Engineer: The target is an ABM domain-containing protein: MSNIVELASFYLKKEVSLPDFFQVSDKFNSEFLSVQKGYISRKLLVNGEKWLDLVIWETMEDAQNAVKEFYNSKPALEYASFMLENEGDLLHFSVQKSY

The starting nanobody, numbered sequentially, is: QVQLQESGGGLVQAGGSLRLSCAASGSTSGIYRMDWDRQAPGKQRELVATIRYDGSTEYADSVKGRFTISRDNAKNTVYLQMNSLKPEDTAVYYCNARNLFRTAEGSEYWGQGTQVTVSS

Co-folded model of the target and the binder:
Amino acid sequence: MSNIVELASFYLKKEVSLPDFFQVSDKFNSEFLSVQKGYISRKLLVNGEKWLDLVIWETMEDAQNAVKEFYNSKPALEYASFMLENEGDLLHFSVQKSY
Amino acid sequence: QVQLQESGGGLVQAGGSLRLSCAASGSTSGIYRMDWDRQAPGKQRELVATIRYDGSTEYADSVKGRFTISRDNAKNTVYLQMNSLKPEDTAVYYCNARNLFRTAEGSEYWGQGTQVTVSS
């Protein structure tokens, strides 16, 4: 059973405060992501203005269930409210090899 | 994929009311925004009302105070309550859904439309 790599790219809304964004990100991690079945780890990354959540899941089913529950989670929706709508991608990849 | 099915259209006298429904099915977990648009014969499609995942709403000036968009999360259904209808509201009404993120399956979906006809 191979792990799943989730890549969620996004841009922040204009005038977003980074301290405020990190606060909602911390809350999203502690109250939503870390308690999801199959969650392994997360890295929040940035290059220029493009942000990337890199999340590792045990299974595709676990990742897909988390996407479903995201829209029922107050801390997840608060985190999402800092993002520009429909400007990012959400992709899931099965790990085929690790070196 | 997301499938959208509109219902509730029909013929109504000016001043009357209709309630449109848009039921979403399929891979609906990523939908963050649903819109009602309308297209009258020979005219461009125009945005009528929007509801977002946080419950916030927006309306075209031409329908403010007369139309109300609402959502039933349990049924994955969005409604448009149309009151004080005018002949100018005659159009095909389309439901539109958008994901927060683009996915391999897509990011924007349209229904087939439902006809609303307001007689004078």
């Amino acid at each position: 059973m191979s792990n799943i790599v989730e890549l969620a790219s996004f841009y922040l809304k204009k005038e977003v405060s980074l301290p405020d964004f990190f606060q909602v990100s911390d809350k999203f991690n502690s109250e939503f992501l870390s308690v999801q079945k199959g969650y392994i780890s997360r890295k929040l990354l940035v290059n220029g203005e493009k942000w990337l959540d890199l999340v590792i899941w045990e299974t595709m089913e676990d990742a897909q269930n988390a996407v479903k529950e995201f829209y029922n989670s107050k801390p997840a929706l608060e985190y999402a409210s800092f993002m520009l709508e429909n400007e990012g991608d959400l992709l899931h990849f099965s790990v085929q090899k690790s070196y | 994929q997301v499938q959208l099915q509109e219902s509730g259209g029909g013929l109504v006298q000016a001043g009357g009311s209709l309630r449109l429904s848009c039921a979403a099915s399929g891979s609906t977990s990523g939908i963050y925004r649903m819109d009602w648009d309308r297209q009258a014969p020979g005219k461009q499609r125009e945005l009528v009302a929007t509801i977002r995942y946080d419950g916030s709403t927006e309306y075209a000036d031409s329908v403010k105070g007369r139309f109300t968009i609402s959502r039933d999360n349990a049924k994955n259904t969005v409604y448009l309550q149309m009151n004080s209808l005018k002949p100018e509201d005659t159009a095909v009404y389309y439901c539109n859904a958008r994901n927060l993120f683009r996915t391999a399956e897509g990011s924007e979906y349209w229904g087939q439309g439902t006809q609303v006809t307001v007689s004078s």

Analyst: All structures and binding outcomes here are computed predictions, not measurements.

Engineer: The first design makes binder substitutions R33Q and F101D. R33 grazes target E85, while F101, in CDR3, rests on target M83, G88, D89 and L90. Does it lose affinity?

Analyst: Yes, predicted affinity is lost, and no reliable pose emerges. Aspartate may be repelled by target D89, though R33Q could also contribute.

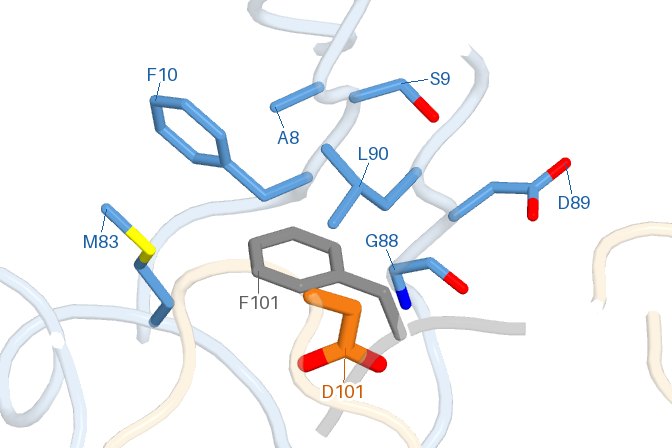
F101D near target M83, D89 and L90, with the old side chain gray, the new one orange and target residues blue. In every panel, a dashed line is a polar contact in that particular model; some don't hold up in repeat predictions, and the text doesn't count them.

Engineer: Back on the starting sequence, what would you expect from G30Q and F101L? G30, in CDR1, only brushes target Y71.

Analyst: Expect stronger binding, probably; this becomes the current lead. Q30 reaches target V67, while L101 keeps target G88, D89 and L90 but loses M83. Glutamine may add surface that glycine lacks, but neither substitution is tested alone.

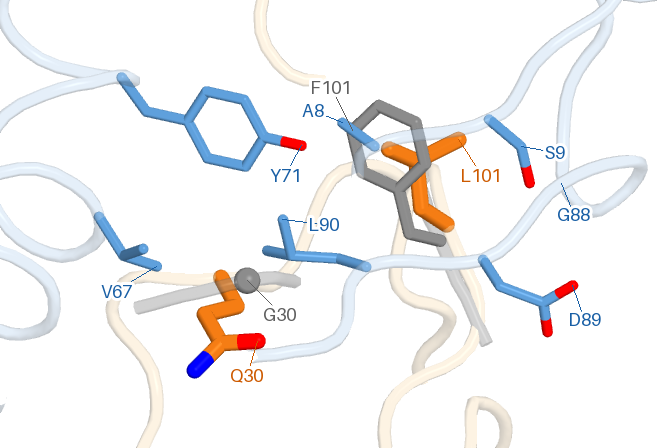
F101L and G30Q with target V67, Y71, D89 and L90.

Engineer: Does I31M with L101K improve binding? I31 skims target Y71, and L101 lies against target G88, D89 and L90.

Analyst: No, a large predicted regression, with no dependable pose. Both charges tried at 101 accompany losses, suggesting a preference for hydrophobic side chains.

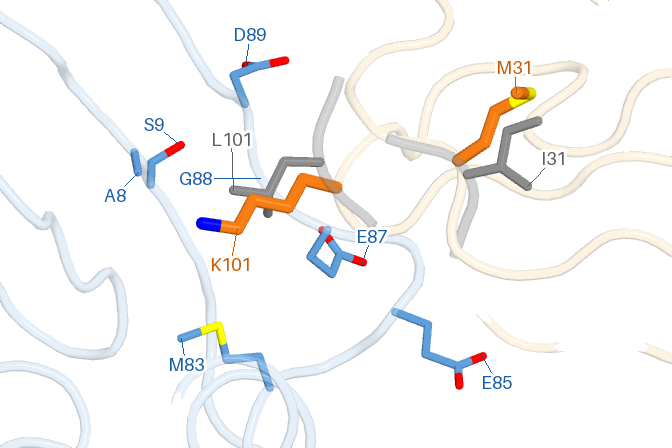
L101K and I31M with target A8, M83, G88 and D89.

Engineer: Do S29V and R102H cost affinity? S29 touches target K68. R102 forms a salt bridge with target D89 and hydrogen bonds with the backbone of target N86, G88 and L90.

Analyst: Yes, predicted affinity falls, and the binder's placement is uncertain. Histidine, shorter and mostly neutral, probably cannot replace that salt bridge.

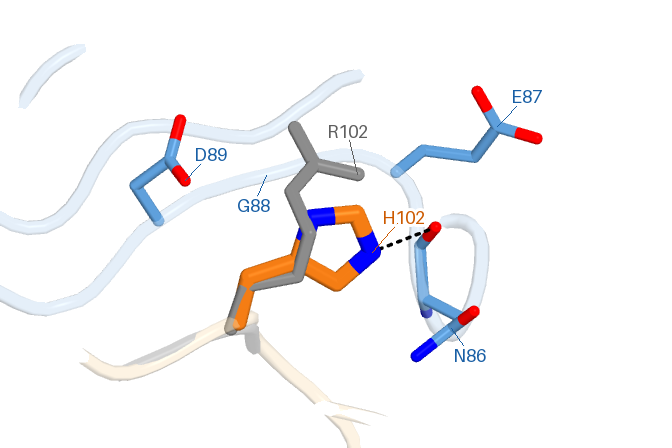
R102H beside target N86, E87, G88 and D89.

Engineer: What should R52L with L100Y do? R52, in CDR2, pairs with the charge of target E85. L100 touches target A80 and E85 and bonds backbone to backbone with N86.

Analyst: Expect much weaker binding, with no convincing pose. Leucine cannot form the salt bridge, and tyrosine may crowd the space at 100.

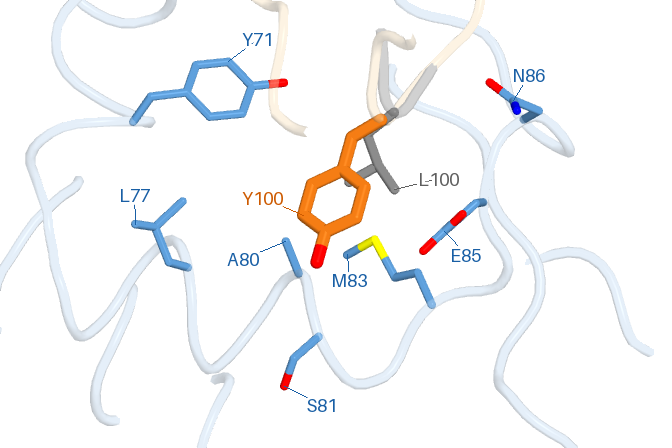
L100Y among target Y71, A80, E85 and N86.

Engineer: Is Y32Q with N99S an improvement? Y32 leans on target Y71 and E85, hydrogen bonding to the latter. N99 scarcely meets target N86.

Analyst: No, predicted binding is far worse, and the pose is unresolved. Losing the aromatic ring seems the likelier cause, since Y32 is more involved at the interface.

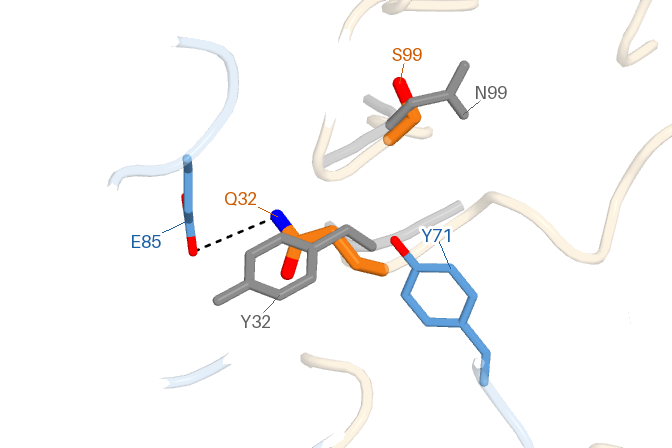
Y32Q and N99S with target Y71 and E85.

Engineer: L100F and R102Y replace the leucine on target A80 and E85 and the arginine paired with target D89. Is affinity lost?

Analyst: Yes, predicted affinity drops sharply, leaving no trustworthy pose. Tyrosine lacks the positive charge, and either ring might disturb the neighbouring backbone hydrogen bonds.

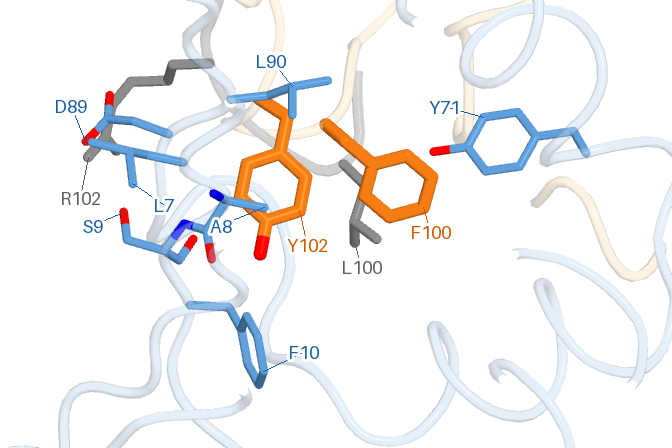
R102Y and L100F, laid onto the earlier design's pose, near target F10, Y71, D89 and L90.

Engineer: What would you expect from R52Y and L101F? R52 pairs with target E85, and L101 sits along target G88, D89 and L90.

Analyst: Expect weaker binding, likely. The new contacts are uncertain, but losing the charge opposite target E85 is a plausible cause.

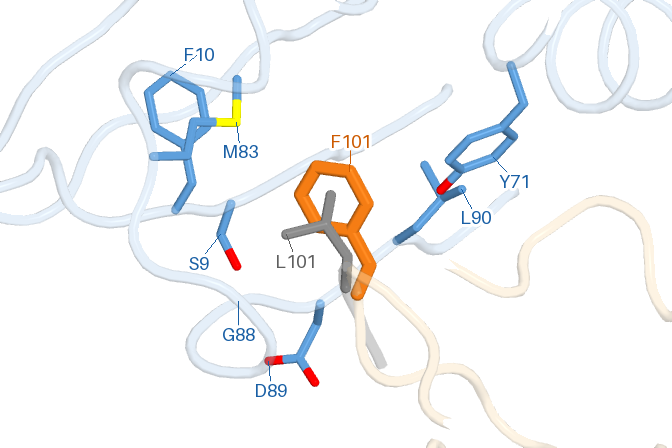
L101F near target F10, M83, D89 and L90.

Engineer: Does R52Y improve binding when paired with N99L, which replaces the asparagine grazing target N86?

Analyst: No, a predicted regression, without a settled pose. Every design replacing R52 fares worse, which points to its salt bridge, although each carries another substitution.

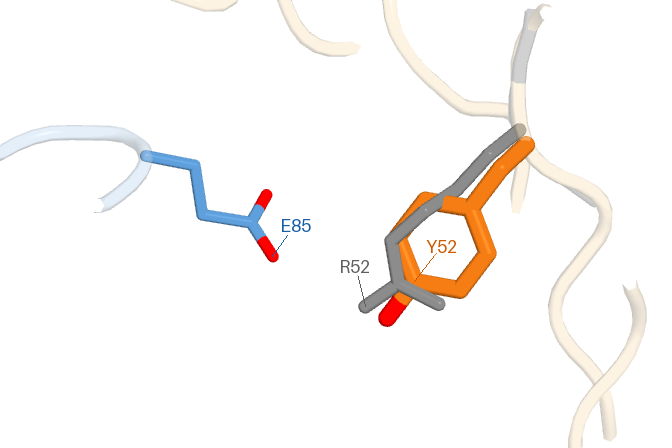
R52Y beside target E85.

Engineer: Do Y53V and A104P lose affinity? Y53, in CDR2, touches target L77 and hydrogen bonds to its backbone. A104 hardly reaches target L90 and L91.

Analyst: No, predicted affinity rises greatly, making this the current lead. V53 meets target Y71 and L77, and P104 rests on target L91. Binder Q30 gains packing and a backbone hydrogen bond with target Y71, L100 reaches target F70, and R102 loses its packing against target D89. Valine may let the target helix sit closer, while proline may stiffen CDR3.

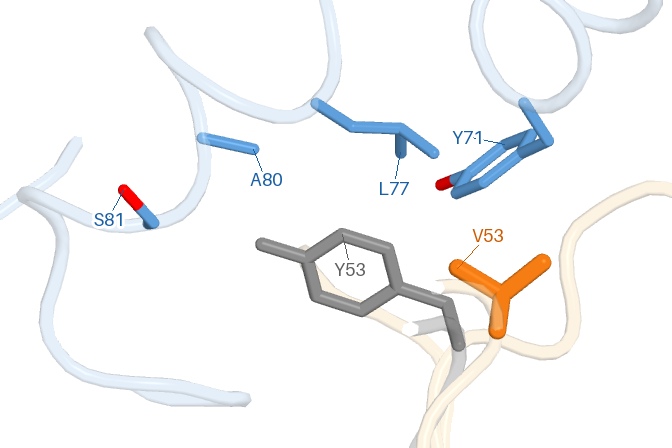
Y53V with target Y71, L77, A80 and S81.

Engineer: What should follow from L100R and L101M? L100 now contacts target F70, A80 and E85; L101 contacts target A8, G88, D89 and L90.

Analyst: Expect much weaker binding. R100 keeps its backbone bond to target N86 but loses E85, while M101 adds target S9. Binder Q30 loses packing with target Y71, and binder R102 and S107 lose contacts with target N86. Placing a charge against nonpolar target F70 and A80 is probably costly.

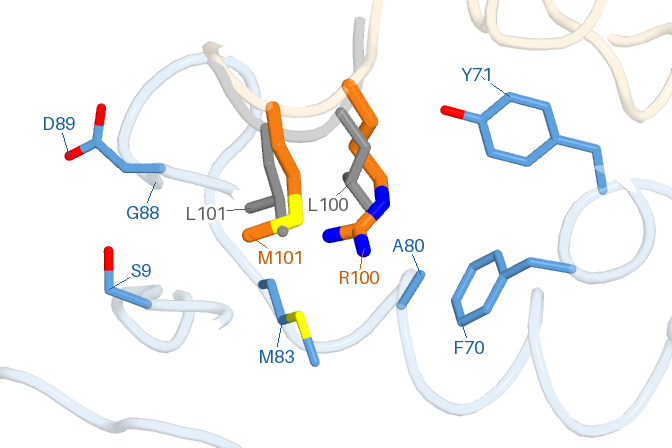
L100R and L101M among target S9, F70, A80 and D89.

Engineer: Are Y32L and P104I an improvement? Y32 lies against target Y71 and E85, and P104 against target L91.

Analyst: No, a large predicted regression, with no reliable placement. Hydrophobicity alone may not replace tyrosine's flat ring or proline's rigidity.

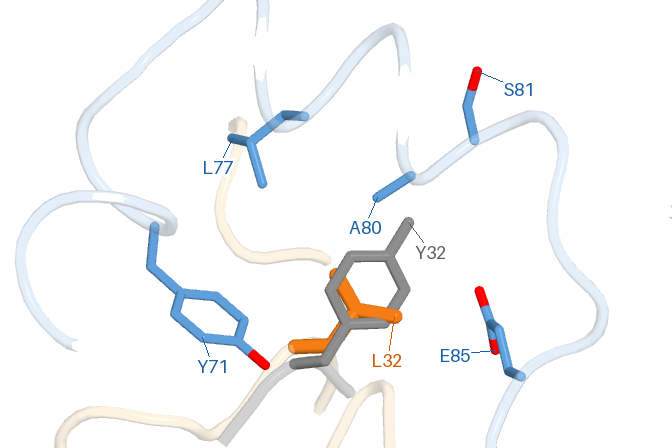
Y32L near target Y71, L77 and E85.

Engineer: Does L101F with T103I lose affinity? L101 touches target A8, G88, D89 and L90, while T103 just brushes L90.

Analyst: No, it gains predicted affinity and becomes the current lead. F101 trades target G88 for F10 and M83, and I103 settles against target L90. Binder R102 regains packing with target D89, while Q30 loses its backbone bond to target Y71. Fuller hydrophobic coverage of the strands probably helps, which suggests the earlier loss with L101F reflects R52Y or different surroundings.

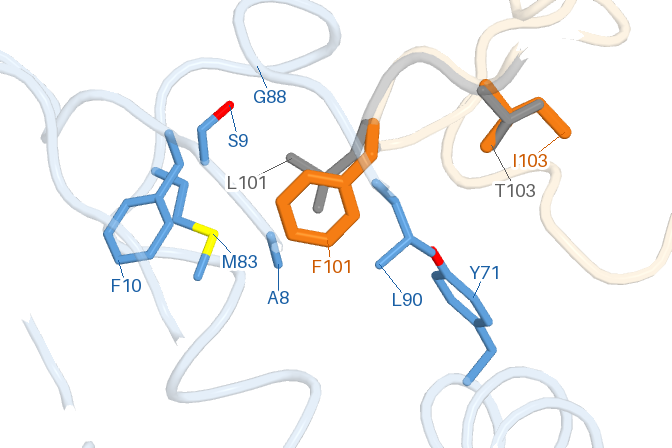
L101F and T103I with target A8, F10, M83 and L90.

Engineer: What would you expect from Y32Q and F101L? Y32 still touches target Y71 and E85; F101 covers target A8, F10, M83, D89 and L90.

Analyst: Expect far weaker binding, with no clear pose. Leucine at 101 appears in earlier leads, whereas every Y32 replacement accompanies a large loss, so Y32Q is the stronger suspect.

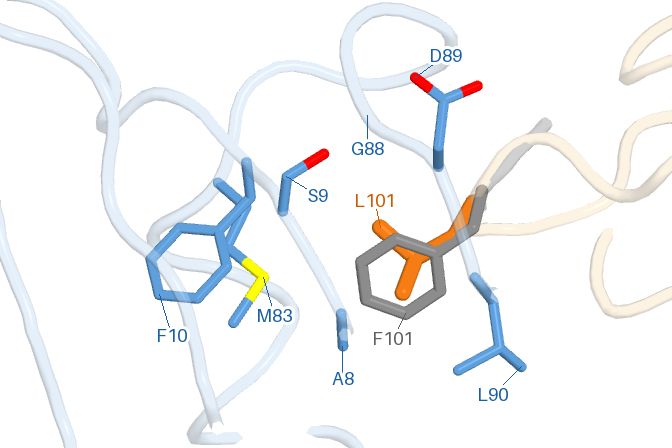
F101L among target A8, F10, M83 and L90.

Engineer: Do V53Y and P104A improve binding? V53 contacts target L77, and P104 contacts target L91.

Analyst: No, predicted binding falls steeply, and the pose is uncertain. Restoring both starting residues supports the value of the valine and proline pair, without showing which matters more.

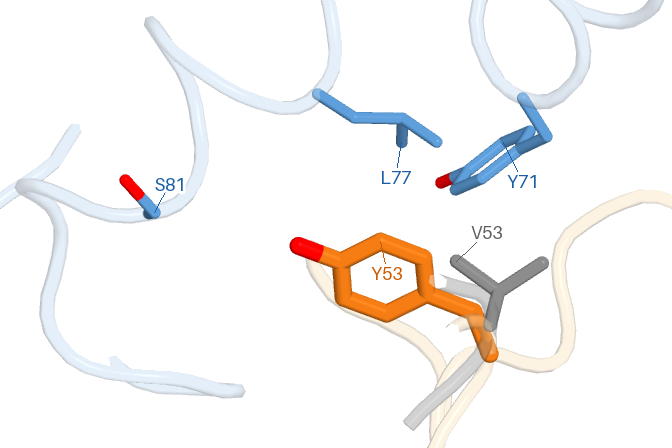
V53Y beside target Y71, L77 and S81.

Engineer: Is affinity lost with N99S and R102N? N99 makes a backbone hydrogen bond with target N86. R102 runs along target N86 through D89, forming the salt bridge.

Analyst: Yes, predicted affinity is lost. S99 keeps its bond, and N102 retains backbone pairing with target G88 and L90, but the salt bridge disappears, a likely cause. Binder S107 also loses a hydrogen bond to target N86, while S29 gains contact with target K68.

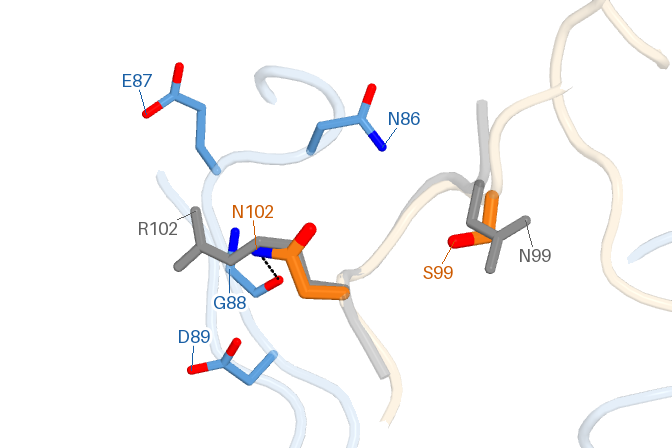
R102N and N99S with target N86, E87, G88 and D89.

Engineer: Which design is best overall?

Analyst: The one carrying G30Q, Y53V, T103I and A104P, with phenylalanine restored at 101. It is predicted to bind far better than the start: QVQLQESGGGLVQAGGSLRLSCAASGSTSQIYRMDWDRQAPGKQRELVATIRVDGSTEYADSVKGRFTISRDNAKNTVYLQMNSLKPEDTAVYYCNARNLFRIPEGSEYWGQGTQVTVSS

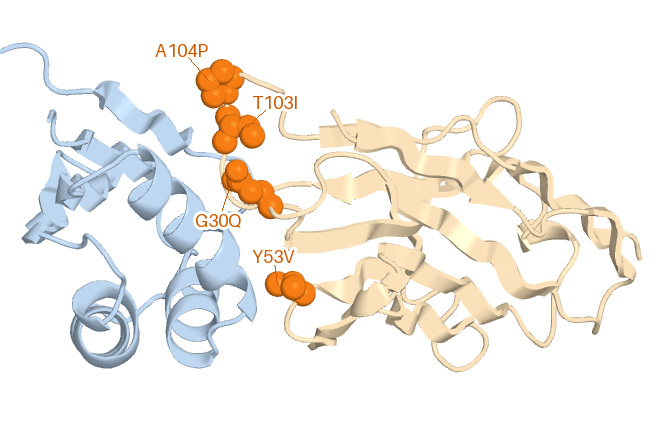
The final complex, with the target pale blue, the binder pale orange and side chains that differ from the start as orange spheres.

Engineer: What does this target want from a binder?

Analyst: The predictions favor a CDR3 whose backbone pairs with target N86, G88 and L90, flanked by hydrophobic side chains: L100 on target F70 and A80, F101 on target A8, F10 and M83, I103 on target L90, and P104 on target L91. Leucine also serves at 101.

They favor arginines opposite the acids, with binder R33 and R52 at target E85 and binder R102 at target D89. Along the helices, they favor Q30 on target V67 and Y71, aromatic Y32 on target Y71, and compact V53 on target L77.

Because the substitutions come in pairs, each preference is an inference. On that basis, the predictions disfavor charge at binder positions 100 and 101, aromatic rings at 100, replacing Y32, R52 or R102, and reverting V53 and P104 together.